The surface this binder covered on UPF0201 protein AYL29_010580, from unclassified Candidatus Bathyarchaeota, was a patchwork of loops and short stretches of helix, with polar and charged side chains set among hydrophobic ones. Every structure and outcome here was computed rather than measured, with binding judged from the predicted interface.

The target sequence: MSETCKVRVYAELNPTEDRSKVEKAMHSIVPSAEIRLVEEPGFRYLIGEAEGLDALKRLKAMLEARRIRDAARAVLLRWMESNRVVMYFNKQAAYMGRISFSEPSGESPLGPIRVEVETENPRSVIDWLTSKSGST

The starting design, an 89-residue minibinder: MPKLRLVSVEVELDRQGFPMLKLVFEDEDGNRVEAYAPLWELEDSAAAFALLRRGRKKIPDEERVAESDDDILEAARKALERLLEEGRQ

Backbone model:
């Protein structure tokens, strides 16, 4: 697993939401993300960036601890692209430190947290994320 | 920014059962403007069910006007604080 992977995390920042709490939800998945605000007409979102698989170690641990690795693998393979792994999470669940996979749209008016992993080996990233801790 | 008057606050669940506040505002022309606020400190539908049993929260007699995103955020925070205090009684 190369450290060439780039991790991006996105969340809408609704007028009703405290930025620091949305950032907490994003950091629960990607703790090392460096987050910035992007403003467009009528729409604000936060984007976080991090480098390498170390940025995903907390996600891997949460998938293992909640014993949802098989379900997660199915979801990740479904959204896999040739050079990217895409994931969507419920924002409120993430705030509480819980992983709940979301549809890209239509589940919450608050919007999901989106995580993208840009990599030459998306299948290898998925295999790593969904493997048991201590496995080789 | 349009001048918005808060006219109702309700508890609604998202598709996965996480509770949110639905804030309904009216602009000066009477058009509805809806905003949803997360209930960050509530874990699941059990907490939301308890809040829903207390019924729709009535807006105080004082007008609540929002002219900015900060005003909308403050309205959501105050609504949550009232719900939590009423739940402790």
């Amino acid at each position: 697993m190369s450290e060439t992977c780039k991790v991006r995390v996105y969340a809408e920042l609704n007028p009703t939401e405290d930025r620091s709490k949305v950032e907490k939800a994003m950091h629960s998945i990607v703790p090392s993300a460096e987050i910035r605000l992007v403003e467009e007409p009528g729409f604000r979102y936060l984007i976080g960036e991090a480098e390498g698989l170390d940025a995903l170690k907390r996600l891997k641990a949460m998938l293992e601890a909640r014993r949802i690795r098989d379900a997660a693998r199915a979801v990740l393979l479904r959204w896999m692209e040739s050079n990217r792994v895409v994931m969507y999470f419920n924002k409120q669940a993430a705030y509480m430190g819980r992983i709940s996979f979301s549809e890209p749209s239509g589940e919450s008016p608050l919007g999901p947290i989106r995580v993208e992993v840009e990599t030459e080996n998306p299948r290898s990233v998925i295999d790593w994320l969904t493997s048991k801790s201590g496995s080789t | 920014m349009p001048k918005l008057r808060l006219v109702s606050v309700e508890v609604e669940l998202d598709r996965q059962g996480f509770p949110m506040l639905k804030l309904v505002f009216e602009d000066e022309d009477g058009n509805r403007v809806e905003a949803y606020a997360p209930l960050w400190e509530l874990e699941d539908s059990a907490a939301a069910f308890a809040l829903l049993r207390r019924g729709r929260k009535k807006i105080p007699d004082e007008e609540r006007v929002a002219e900015s995103d900060d005003d909308i955020l403050e309205a959501a925070r105050k609504a949550l604080e009232r719900l939590l205090e009423e739940g402790r009684q």

Each step made substitutions in the binder and was compared with the baseline, the best design up to that point.

The first step was A37→I/E41→A/L73→A. A37 and L73 had touched target T16, L73 also E17, and E41 had bonded to target K21 and Y95. The binder was predicted to be less sticky. A73 touched target P15 instead, and A41 made only a backbone hydrogen bond to K21, so the lost salt bridge and reduced packing were both plausible costs.

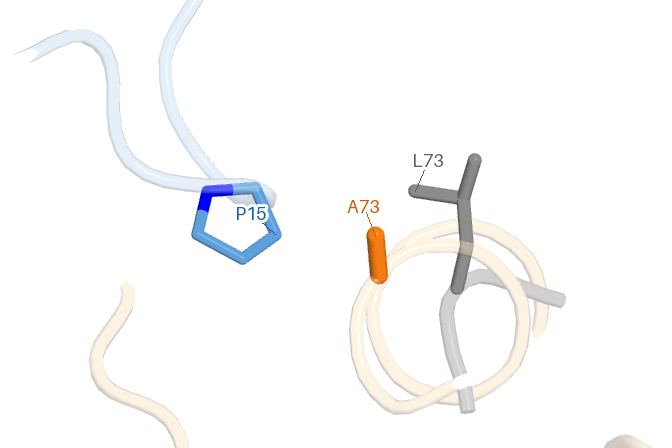
L73→A near target P15, with the old binder overlaid on the new pose, the old side chain gray, the new one orange and the target blue. Dashes in these pictures mark polar contacts in a single prediction; the description keeps to bonds found in a majority of the models.

F18→W/Y36→L/A76→L changed F18, nestled against target N90, Q92, A93 and M96; Y36, on target T16 and P109; and A76, which grazed T16. Predicted affinity fell sharply. No reliable complex emerged, leaving the cause open.

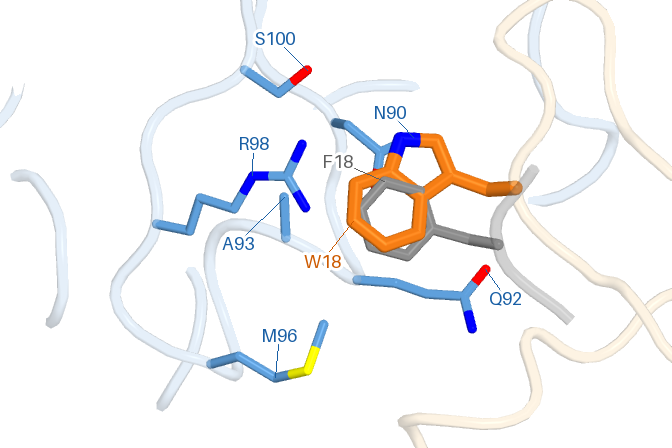
F18→W overlaid on the earlier pose, near target N90, Q92, A93 and M96.

In D14→T/Y36→L, Y36 changed along with an aspartate that had hydrogen-bonded to target N90 and touched S108. The model expected diminished binding. L36 kept the tyrosine's contacts, but T14 disengaged and neighboring R15 let go of target E107, suggesting that D14 helped position this binder loop.

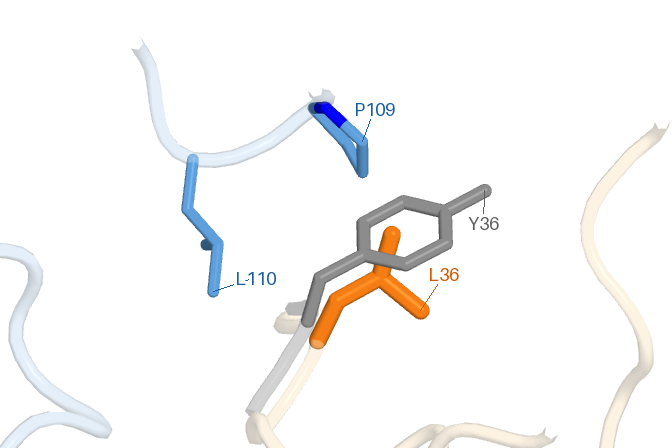
Y36→L beside target P109 and L110.

M20→Q/F49→L/R64→F replaced a methionine resting on target P109 and L110, plus two residues outside the interface. Modelled stickiness stayed about the same, and the baseline stood. Q20 kept the packing and added hydrogen bonds to target Q92 and S108, which perhaps only repaid the cost of taking a polar group out of water.

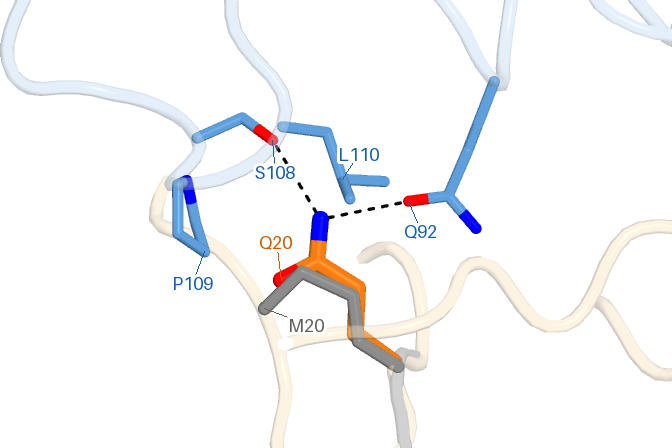
M20→Q among target Q92, S108, P109 and L110.

Next came Q16→D/F18→E/W40→L. Near F18, Q16 had hydrogen-bonded to target S100, F101 and E107, while W40 had lain among target E17, K21, V22, K91, Q92 and Y95. Computed affinity dropped steeply, and the binder could not be placed with confidence. Losing two aromatic rings probably removed much of the packing.

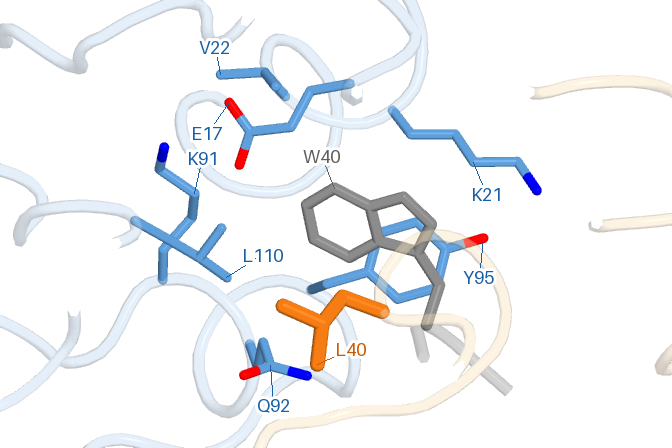
W40→L overlaid on the earlier pose, near target E17, K21, Q92 and Y95.

M20→F/E34→V/L39→G returned to the methionine on target P109 and L110; E34 had made no lasting contact, and L39 had only brushed target Q92. The model expected improved binding, and this became the baseline. F20 lay against P109, and the G39 backbone hydrogen-bonded to Q92. Aromatic rings pair well with proline, though no single substitution could be credited.

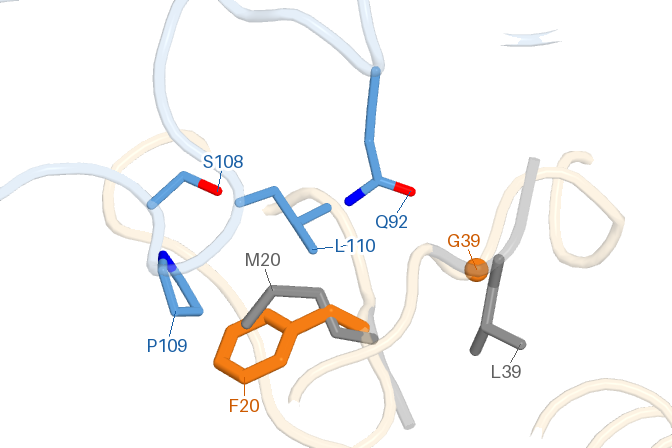
M20→F/L39→G near target Q92, S108, P109 and L110.

Q16→N/A37→D/G39→L altered the hydrogen-bonding glutamine, the alanine on target T16 and the glycine on target Q92. The binder came out far less sticky in the prediction. N16 reached only target E107, probably being too short for the other partners, while D37 put a charge against T16 and L39 lost the bond to Q92.

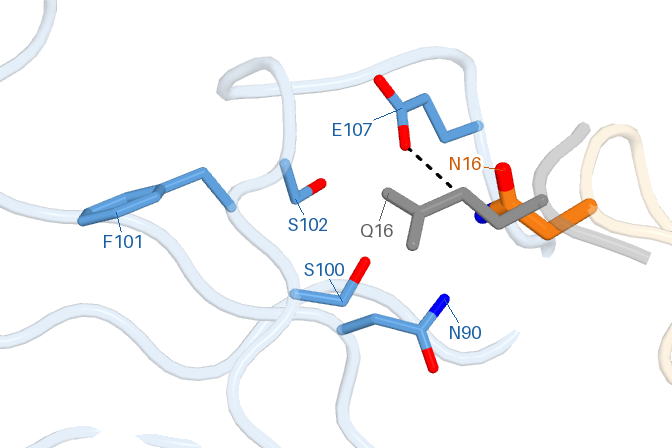
Q16→N near target N90, S100, F101 and E107.

F20→W/Y36→V changed both rings resting on target P109. Predicted affinity decreased. Both replacements still touched the proline, and V36 kept the backbone bond to target T16, so the contacts offered no clear explanation.

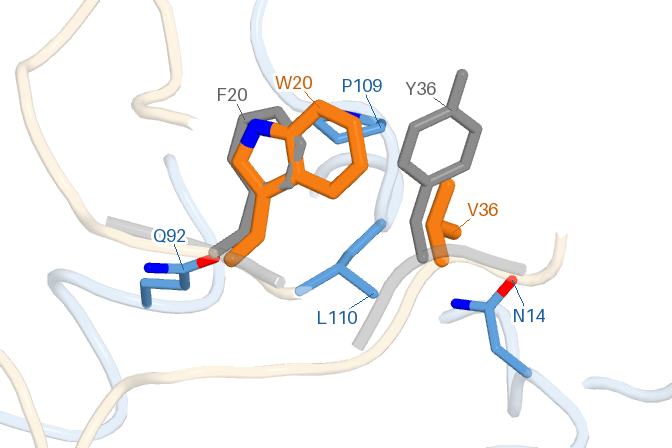
F20→W/Y36→V near target Q92, P109 and L110.

Q16→D/F18→E/A37→E put acids where Q16 had bonded to target E107, F18 had packed around target A93 and M96, and A37 had met target T16. The model expected greatly diminished binding and found no convincing arrangement. Burying charge, or bringing it near the target's own acids, may have been responsible.

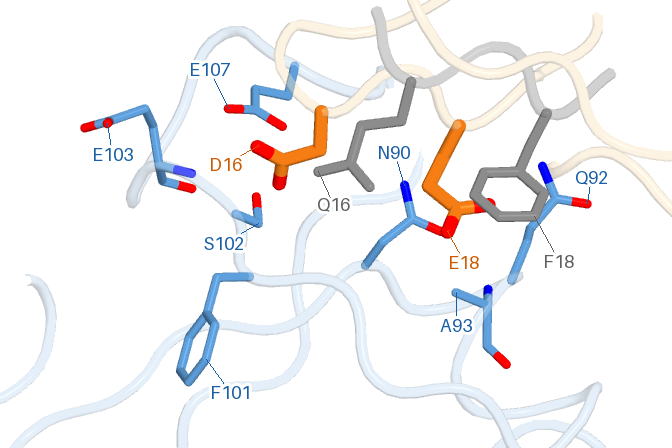
Q16→D/F18→E overlaid on the earlier pose, near target N90, Q92, A93 and E107.

D14→N/F18→E/L73→E replaced the same phenylalanine, the aspartate on target N90 and the leucine on target T16 and E17. Modelled stickiness plunged, again without a dependable complex. Every design carrying F18→E had fared this way, although that substitution was never made alone.

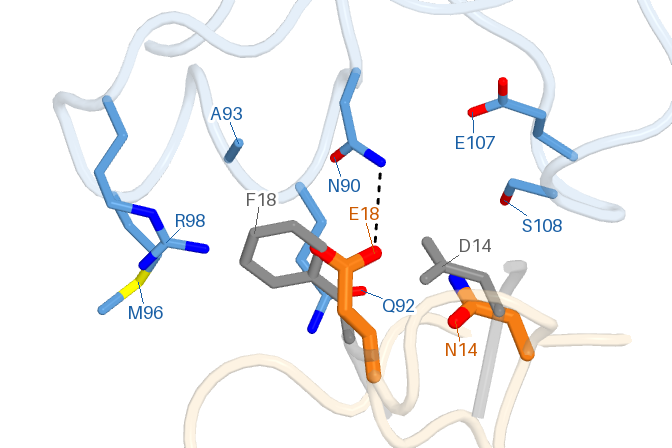
D14→N/F18→E near target N90, Q92, M96 and S108.

F18→L/Y36→L/L73→E revisited the residues on target M96, P109 and T16, respectively. Computed affinity decreased greatly. L18 held only target Q92 and A93, E73 sat near the like charge of target D18, and binder R77 lost its salt bridge to D18. Thinner packing and repulsion probably both contributed.

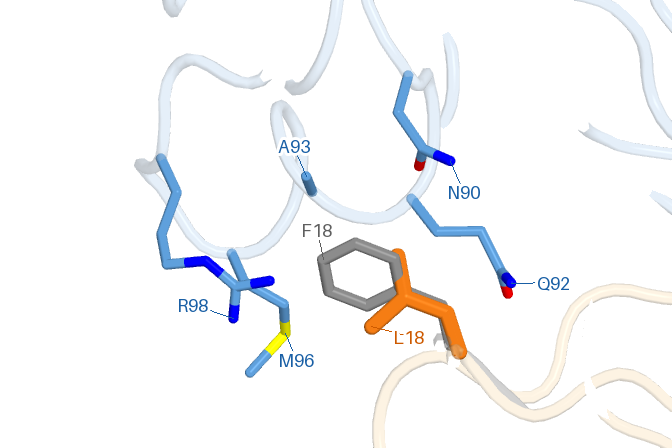
F18→L near target N90, Q92, A93, M96 and R98.

With D14→S/A37→V, at the contacts with target N90 and T16, the model expected much poorer binding. S14 bonded to target E107 instead of N90. V37 still touched T16, but binder I72 and L73 lost target P15 and E17, hinting that the added bulk nudged their helix.

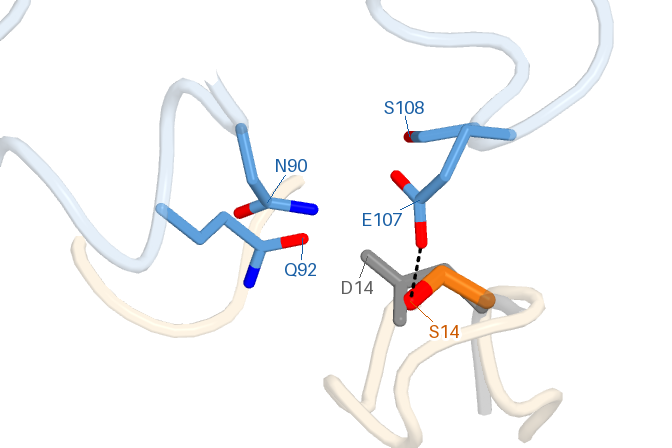
D14→S near target N90, E107 and S108.

Q16→Y/E41→Y/D69→L removed the hydrogen-bonding glutamine and the acids paired with target K21 and R44. The binder was predicted to be far less sticky, and its placement was uncertain. Tyrosine may have crowded the glutamine's niche, but the salt bridges could also have mattered.

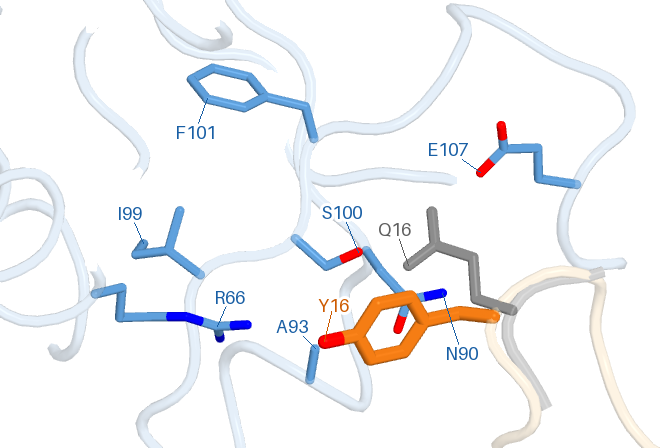
Q16→Y near target N90, S100, F101 and E107.

R54→K/G87→A involved two helical positions with no lasting hold on the target. Predicted affinity increased, and both were carried forward. Neither new residue engaged the target, and contacts elsewhere were both gained and lost. Alanine favors helices more than glycine does, so a steadier fold was one possible reason.

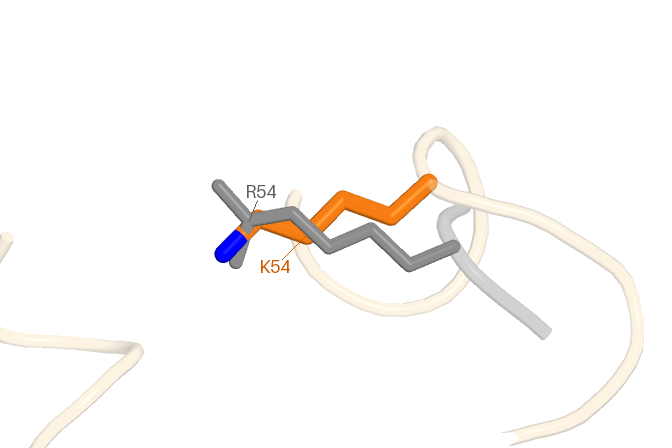
R54→K, with no target residue close enough to draw.

D14→Y/A76→G/R77→K changed residues touching target N90, T16 and D18, respectively. The model expected much weaker binding. K77 preserved the salt bridge, but Y14 traded the N90 bond for packing along target E107 to P109, and G76 lost T16. Either loss could have hurt, as could glycine within a helix.

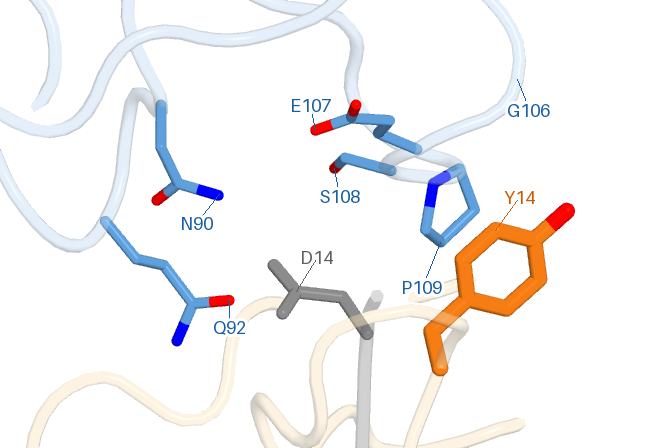
D14→Y near target N90, E107, S108 and P109.

A37→D/G39→L altered the contacts with target T16 and Q92 again, now leaving binder Q16 intact. Computed stickiness fell a long way. L39 lost the Q92 bond, and although D37 stayed on T16, binder L73 left target E17 and D18. Aspartate probably sat poorly beside this acidic loop.

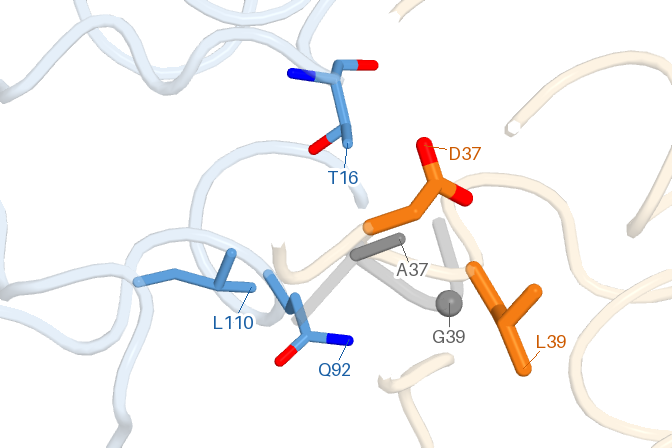
A37→D/G39→L near target T16, Q92 and L110.

V11→I/L13→V/G39→L changed two strand residues without steady target contacts and the glycine bonded to target Q92. Predicted affinity increased, giving a new baseline. This time L39 kept the backbone bond, while binder Q16, F18 and W40 regained target F101, M96 and K91, although E41 lost its salt bridge. The strand changes may have adjusted the fit, and leucine's acceptance here cast more suspicion on A37→D in the earlier steps.

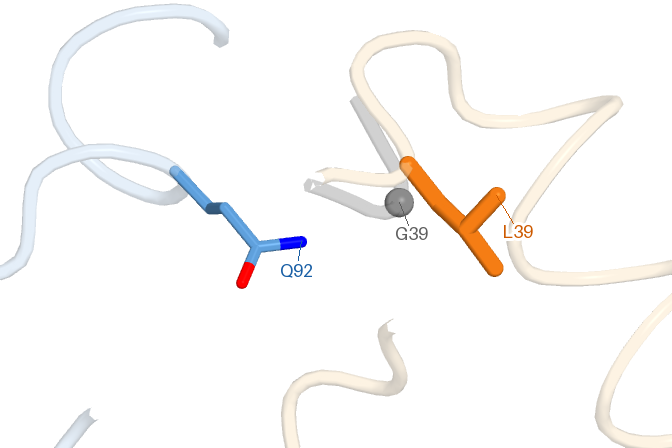
G39→L beside target Q92.

In I11→V/A37→S/R64→F, only A37 had touched the target, at T16. The model expected essentially unaltered binding, and the baseline was kept. S37 still met T16, suggesting that a small, uncharged side chain was tolerated.

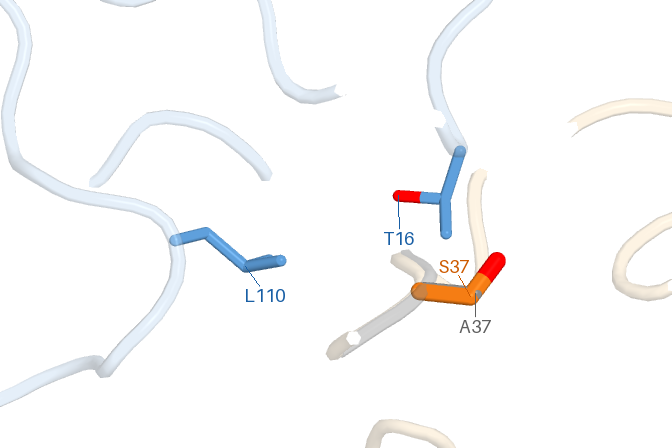
A37→S near target T16 and L110.

The best design therefore carried V11→I/L13→V/M20→F/E34→V/R54→K/G87→A, with position 39 back at leucine. It was predicted to bind far better than the start, with a confidently modelled interface.

Its sequence: MPKLRLVSVEIEVDRQGFPFLKLVFEDEDGNRVVAYAPLWELEDSAAAFALLRKGRKKIPDEERVAESDDDILEAARKALERLLEEARQ

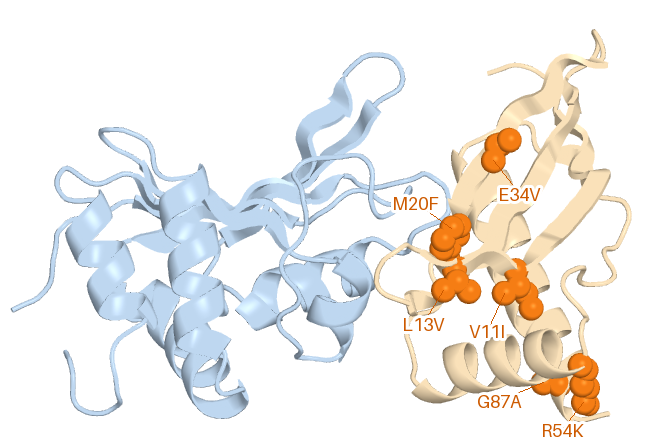
The final complex, with the target pale blue, the binder pale orange and side chains that differ from the start as orange spheres.

Overall, the predictions favored a binder with aromatic anchors: F18 against target A93 and M96, W40 between target K21 and Y95, and F20 and Y36 on target P109. Around these they favored well-fitted polar groups, with D14 bonding to target N90, Q16 reaching target S100, F101 and E107, and the binder backbone bonding to target T16 and Q92. The target loop from P15 to D18 was best served by a small neutral residue at binder position 37, hydrophobic I72, L73 and A76, and a positive charge at 77.

They disfavored acids at binder positions 18, 37 and 73, replacements for D14 or Q16, and smaller side chains in place of the anchors. Because substitutions always came in groups, each of these preferences remained an inference.